Scientist: The target is a molybdate ABC transporter substrate-binding protein from Marinilabiliaceae: MKYIIVIILAIFIGSCKKVKKNNTEEAKIEQKEILIYCENVMVPVLQELTNDFELKNKCKIKLHNDCSQNLASLIQYSLEGDIYFPASKDGFKKLQGNTKSFITDSVFVGYNPLVVMSLKGNPSGYSGDIRSLIQKKHAVIIANPETSSLGFETRKLLTHKNLYSDLILNVVALSTDSRGLVKSLKNSEAQLVINWKSDLYTNGNADEVDVFPIPENEEMLAEIYAGILSTSHHKDLAKDFLEYATGEKGISVFRKYGFNRRKSLIF

The starting binder is a nanobody: QVQLQESGGGLVQPGGSLRLSCAASGTTKPLKYLGWYRQAPGKERELVASITIREWTGYAESVEGRFTISRDNVKNTLYLQMNSLKPEDTAMYYCRDFTTKSWGQGTQVTVSS

Backbone model:
């Protein structure tokens, strides 16, 4: 027993001495790696921005996308991650609870508009008037306000329009996130959903769905903030990315993917 | 592949009624989302009515209250009951499956005084 342990330790120590720095090859190519936790609708815009940024800054940026609830849980139990990029400000709610804030800095990115969405061709005949959704003639699905930031922002918008109390009585189900809403349309479980406009640009949805604007001023739009995580070992690089993403080129890429930054009419 | 065949078109006086049928073949499952379109001469094809497998409906504003869409999931057949017909309802009527994007060949409805 004692001799076996000593022999194992001696072999282990000897092996460590022979490792002369296989690291010498890798130390010359040390590339900083940024991990971004983002909501699903952020993937197209962030993929374009991170690809450009990587080329200019000799870094690697990984995206980990999920719904805000799963991301919040992962961030709270992970020792890694540099940037949190939710689809709305509500996504920070669970990261600032209890005894610790997981966000050390944040920046305003822009707005995330909501739309009414149908299958391509508008088979329900939706007029474009959101007040018609309170009538019991359409199968309507929204995201769950209690478990998702999409649902929270949907309830907020509808409450402002004095529609929520009547609409919630008319919905046929609640969905978990924007992908679940589109799936409900494709499976004909819903005729109409309220979803992020930006989801049009994910998963080939532009060929499968139509969008109908919900008129609103910018003060009622969901606000997008991005945060630097307390777990980041690359805070300066994360800040540089966020400055790039919120700069003039970043604004144009966000508009391309269905987000608002500032009223384009002011430019 | 799913095939759609319309029937029940014809000539009718203003204020009259017709019932269109669309039989689906090439599948044993009820189709998820079906509808009727129409195309008048020189116009684009327009949505008339739609119905899901759970019988949620949609209607064009021009026909609401006059037309009734329905389905029989056992027979895999779509219906359009057209009442209070007007000359402006004159068109070729097409059955549509929104899931497979399939069309029928059409049935002519003519409303003339």
């Amino acid at each position: 027993m004692k001799y076996i342990i000593v022999i194992i330790l001696a072999i282990f120590i000897g092996s460590c001495k022979k490792v002369k720095k296989n690291n010498t090859e890798e130390a010359k190519i040390e590339q900083k790696e940024i991990l971004i936790y983002c909501e699903n609708v952020m993937v197209p815009v962030l993929q374009e921005l991170t690809n450009d940024f990587e080329l200019k800054n000799k870094c690697k940026i990984k995206l980990h996308n999920d719904c805000s609830q799963n991301l919040a849980s992962l961030i709270q139990y992970s020792l890694e991650g540099d940037i949190y990029f939710p689809a709305s400000k509500d996504g920070f709610k669970k990261l600032q609870g209890n005894t610790k804030s997981f966000i050390t800095d944040s920046v305003f990115v822009g707005y995330n508009p909501l739309v009414v969405m149908s299958l391509k061709g508008n088979p329900s005949g939706y007029s474009g008037d959101i007040r018609s959704l309170i009538q019991k003639k359409h199968a309507v699905i929204i995201a769950n306000p209690e478990t998702s930031s999409l649902g929270f922002e949907t309830r907020k918008l509808l409450t402002h329009k004095n529609l929520y109390s009547d609409l919630i009585l008319n919905v046929v189900a609640l969905s978990t996130d924007s992908r679940g809403l589109v799936k409900s349309l494709k499976n004909s479980e819903a005729q109409l959903v309220i979803n992020w406009k930006s989801d049009l640009y994910t998963n080939g949805n532009a060929d499968e769905v139509d969008v109908f604007p919900i008129p609103e001023n910018e003060e009622m739009l969901a606000e997008i903030y991005a945060g630097i995580l307390s777990t980041s070992h690359h805070k300066d690089l994360a800040k540089d990315f966020l400055e790039y993403a919120t700069g003039e080129k970043g604004i144009s890429v966000f508009r391309k993917y269905g987000f608002n930054r500032r009223k384009s009419l002011i430019f | 592949q799913v095939q759609l065949q319309e029937s029940g078109g014809g000539l009718v006086q203003p204020g009259g009624s017709l019932r269109l049928s669309c039989a689906a073949s090439g599948t044993t499952k009820p189709l998820k989302y079906l509808g009727w379109y129409r195309q008048a001469p020189g116009k684009e094809r327009e949505l008339v009515a739609s119905i899901t497998i759970r019988e949620w409906t949609g209607y064009a504003e021009s026909v609401e209250g006059r037309f009734t869409i329905s389905r029989d999931n056992v027979k895999n057949t779509l219906y359009l009951q057209m009442n209070s017909l007007k000359p402006e309802d004159t068109a070729m009527y097409y059955c549509r499956d929104f899931t497979t994007k399939s069309w029928g060949q059409g049935t002519q409805v003519t409303v003339s005084s």

Where does it sit?

Colleague: On a largely loop-built patch around target Pro123. Binder Tyr33, Leu47, Ser50 and Phe98 gather around that proline, while Trp56 lies against target Ala139, Val172 and Gln191. Numbering is sequential along each chain, and every residue we discuss from 119 upward is the target's. All structures and binding outcomes here are computed, not measured.

Scientist: I'm planning to introduce Thr99Ile in CDR3. What happens to binding?

Colleague: Predicted binding increases. Thr99 has no steady contact, whereas isoleucine brushes target Leu119, Lys186 and Ser188. A larger hydrophobic group plausibly suits the leucine and the lysine's carbon chain. Binder Lys32 also settles against Asn187, though Tyr33 loses its hydrogen bond to Gln191. This becomes the working design.

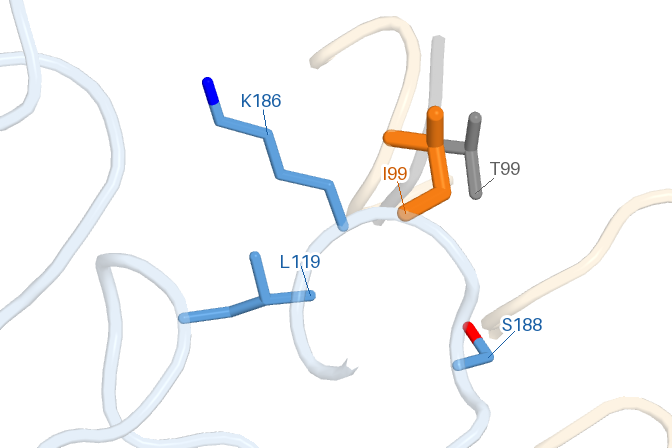
Thr99Ile beside Leu119, Lys186 and Ser188, with the old side chain gray, the new one orange and target residues blue. Only one of the repeated predictions is pictured each time, with dashes for its possible hydrogen bonds; the text counts only contacts that most of the models share.

Scientist: Can I order Lys32Phe + Phe98Gln without worrying about losing binding?

Colleague: No, predicted binding drops sharply. Lys32 in CDR1 rests on target Asn187 and Phe98 in CDR3 on Pro123, but the mutant has no reliable placement. Losing an aromatic ring against proline could hurt, though either change may be responsible.

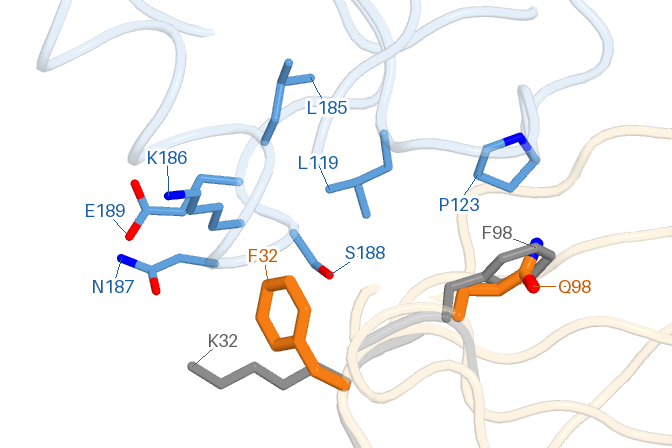
Lys32Phe + Phe98Gln overlaid on the earlier pose, near Pro123 and Asn187.

Scientist: How would binding shift with Tyr33Leu + Phe98Leu?

Colleague: It would likely weaken greatly. Both leucines still meet target Pro123, but position 33 lets go of Leu119, and binder Lys101 loses its hydrogen bond to the Asp207 backbone. Hydrophobicity alone seems insufficient around this proline.

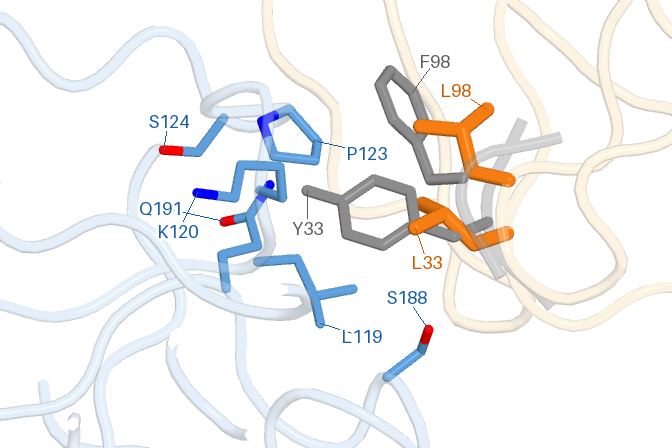
Tyr33Leu + Phe98Leu with Leu119 and Pro123.

Scientist: Would Tyr33Thr + Gly58His be worth keeping?

Colleague: Yes, modelled binding improves. Thr33 preserves tyrosine's packing on target Leu119 and Pro123 and adds a hydrogen bond to Ser188. In CDR2, Gly58 only grazes the target, while histidine lies against Ser124 and Gly125 and hydrogen-bonds to the Ser124 backbone. Binder Arg54 also gains a bond to the Ser188 backbone, though Thr57 loses one to Gln191. Neither change earns credit alone, and both join the working design.

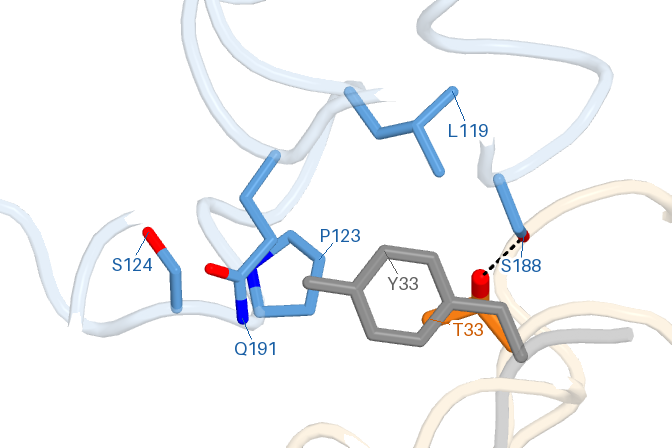
Tyr33Thr with Leu119, Pro123 and Ser188.

Scientist: Suppose I introduce Lys32Thr + Trp56Asp. What happens?

Colleague: Predicted binding falls steeply, with no dependable pose. Trp56 in CDR2 covers target Ala139, Glu189, Ala190 and Gln191. Aspartate would remove that broad surface and put negative charge near a glutamate, although shortening Lys32 may contribute too.

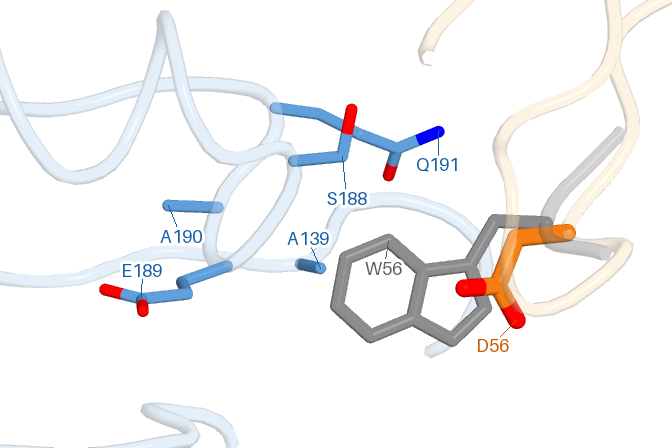
Trp56Asp overlaid on the earlier pose, near Ala139, Glu189 and Gln191.

Scientist: Can I safely order Lys101Gly?

Colleague: No, binding likely drops. This CDR3 lysine forms a salt bridge with target Glu208 and a hydrogen bond to the Asp207 backbone, while glycine makes no lasting contact. That suggests a long, positive side chain suits this acidic spot.

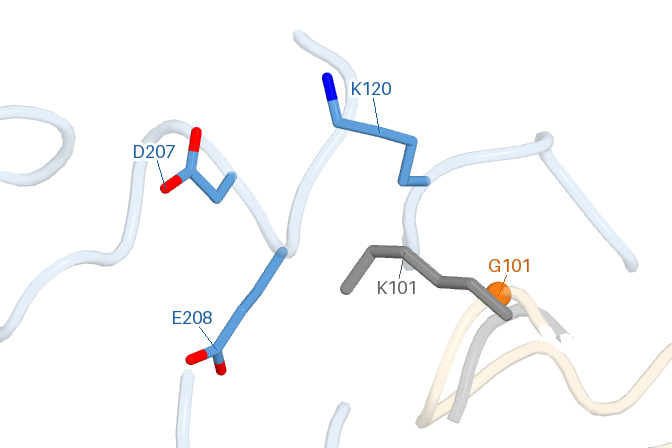
Lys101Gly with Asp207 and Glu208.

Scientist: How would binding shift if the binder took on Thr52Val?

Colleague: It would probably weaken a great deal. Thr52 in CDR2 only skims target Ser188, and valine packs against both Ser188 and Gln191. However, binder Arg54 loses its bond to Ser188, and both it and Trp56 leave Glu189. Replacing a hydroxyl with a methyl among polar neighbours may unsettle the loop, despite the closer packing.

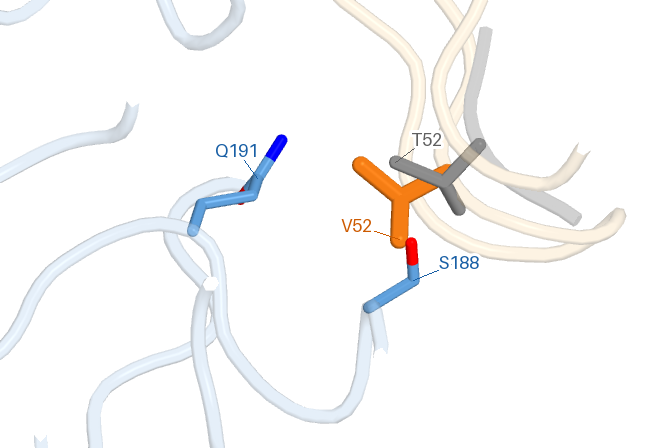
Thr52Val with Ser188 and Gln191.

Scientist: If Lys32His + Ser50His were adopted, would they be worth keeping?

Colleague: No, computed binding declines severely, and the placement becomes uncertain. Ser50 in CDR2 tucks against target Pro123 and hydrogen-bonds to its backbone. Histidine may be too bulky there, but its effect can't be separated from replacing Lys32.

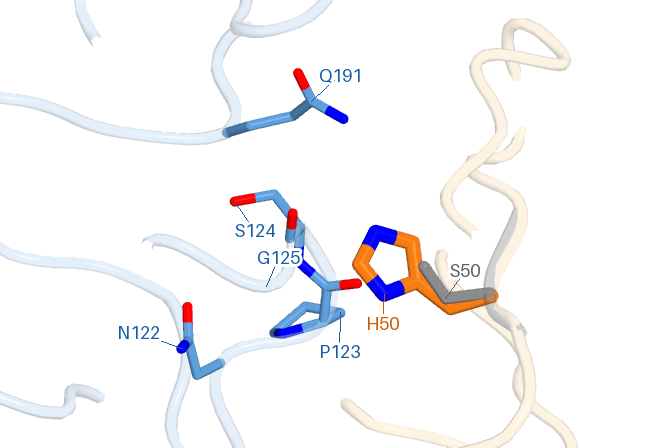
Ser50His overlaid on the earlier pose, near Pro123 and Ser124.

Scientist: Next I'm planning Ile53Pro + Phe98Leu. What does binding do?

Colleague: It is predicted to fall sharply, leaving no trustworthy pose. Ile53 lightly touches target Ser188, and Phe98 covers Gly121 and Pro123. Proline could distort CDR2, and leucine again removes the ring at 98, so either might explain it.

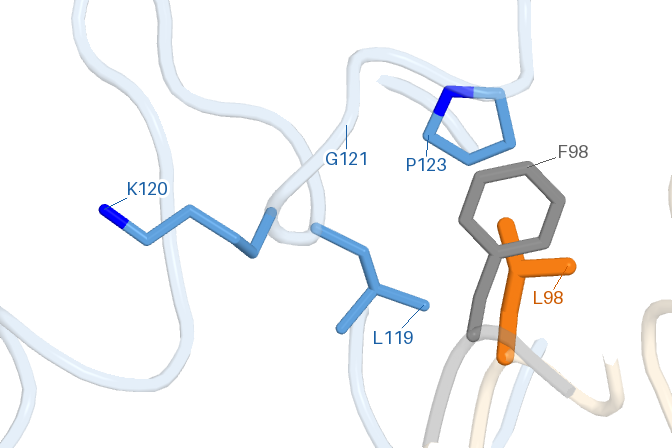
Phe98Leu with Gly121 and Pro123.

Scientist: Can I order Arg54Tyr + Phe98Asp without losing binding?

Colleague: No, expect a large drop, with no convincing placement. Arg54 in CDR2 bonds to the target's Ser188 backbone and lies against Glu189. The mutant removes a positive charge beside that glutamate and puts a carboxylate where nonpolar Pro123 would sit. Both are plausible costs.

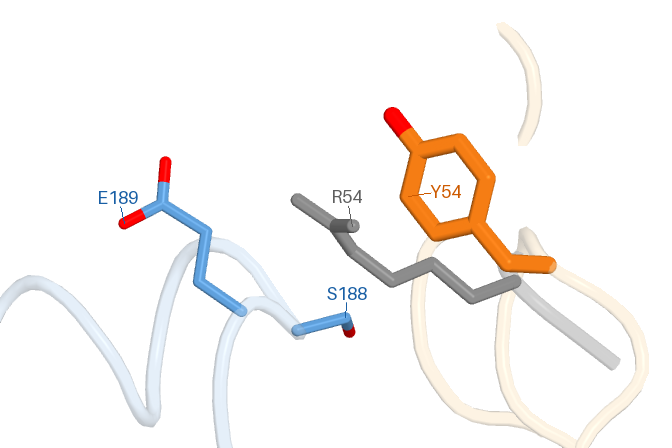
Arg54Tyr overlaid on the earlier pose, near Ser188 and Glu189.

Scientist: How would binding respond to Ser50Gly + Lys101Ser?

Colleague: It would likely weaken considerably. Gly50 loses serine's hydrogen bond and hardly reaches target Pro123, while Ser101 retains neither the Asp207 nor the Glu208 contact. Binder Ile53 gains a backbone bond to Ser188, but Arg54 loses its bond there.

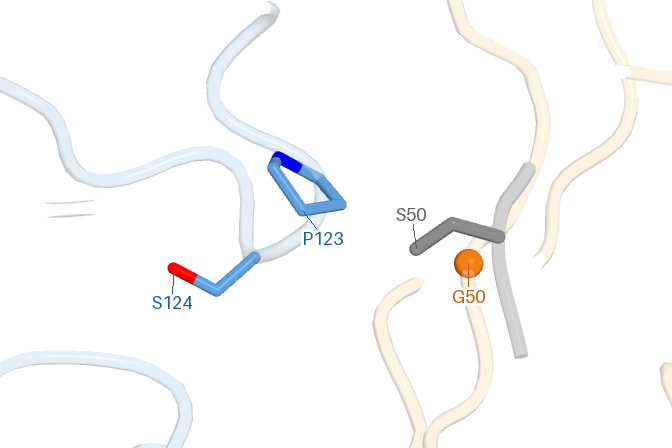
Ser50Gly with Pro123 and Ser124.

Scientist: Would Lys32Tyr be worth adopting?

Colleague: Not especially; predicted binding barely changes. Tyrosine keeps the contact with target Asn187, adds Lys186, and hydrogen-bonds to Ser188 through its own backbone, while binder Arg54 slips off Glu189. Lysine therefore seems replaceable, but the added contacts bring no clear gain. The working design keeps Lys32.

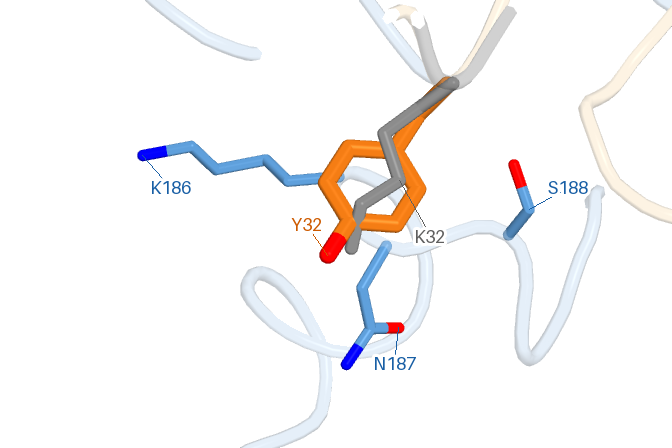
Lys32Tyr with Lys186, Asn187 and Ser188.

Scientist: I'm planning to introduce Trp56Tyr + Phe98Trp. What happens to binding?

Colleague: Predicted binding increases. Tyr56 stays on target Ala139 and Gln191, trading Glu189 and Ala190 for Val172. Trp98 remains on Pro123 and adds a hydrogen bond to the Lys120 backbone, something phenylalanine's ring cannot offer. Binder Lys32, Thr33 and Thr52 gain contacts with Ser188 as Arg54 loses its bond there. Both changes enter the working design, with their separate contributions unknown.

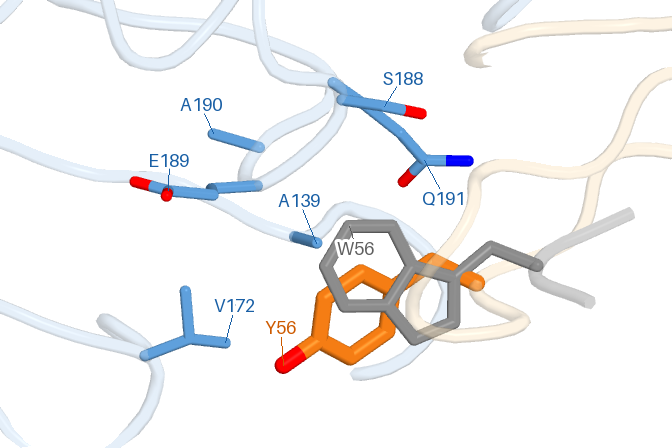
Trp56Tyr with Ala139, Val172 and Gln191.

Scientist: Can I order Lys32Leu + Lys101Tyr without worrying about binding?

Colleague: No, modelled binding drops heavily, and no reliable pose emerges. Lys32 lies against target Asn187 and Ser188, and Lys101 pairs with Glu208. Tyrosine cannot form that salt bridge, which fits the earlier losses at 101, though Leu32 may share the blame.

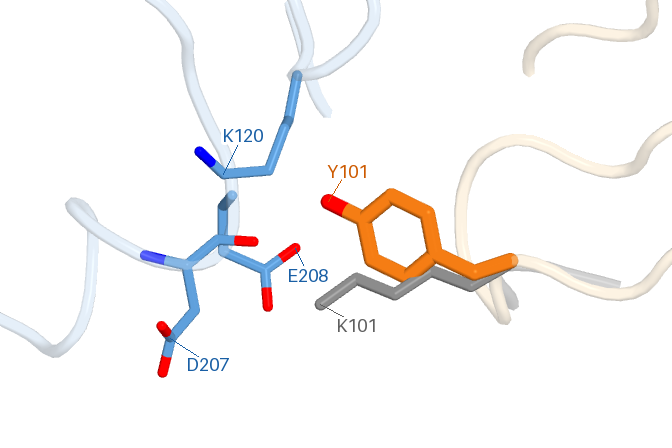
Lys101Tyr overlaid on the earlier pose, near Asp207 and Glu208.

Scientist: Which design comes out best overall?

Colleague: The one with Tyr33Thr + Trp56Tyr + Gly58His + Phe98Trp + Thr99Ile. It has a confidently modelled interface and far better predicted binding than the start: QVQLQESGGGLVQPGGSLRLSCAASGTTKPLKTLGWYRQAPGKERELVASITIREYTHYAESVEGRFTISRDNVKNTLYLQMNSLKPEDTAMYYCRDWITKSWGQGTQVTVSS

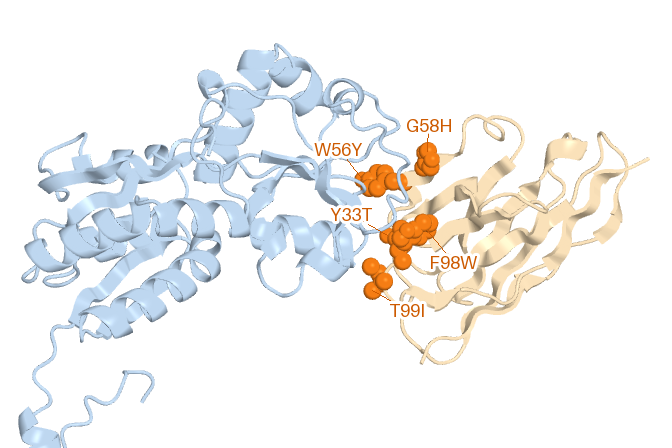
The final complex, with the target pale blue, the binder pale orange and side chains that differ from the start as orange spheres.

Scientist: So what does this target want from a binder?

Colleague: The predictions favor surrounding target Pro123 with an aromatic ring at binder position 98, Leu47, and the small hydroxyl-bearing Thr33 and Ser50. They also favor hydrogen bonds to the target's loops, from Trp98 to Lys120, Ser50 to Pro123, His58 to Ser124 and Thr33 to Ser188. Around that centre, they prefer hydrophobic Ile99 by Leu119, an aromatic at 56 over Ala139 and Val172, polar Thr52 by Ser188, and positive Lys101 facing Glu208.

Avoid valine at 52 and removing the lysine at 101. Be wary of nonaromatic residues at 56 or 98, replacing Ser50, and proline at 53, although that evidence comes only from paired changes. Extra contacts alone do not guarantee better predicted binding.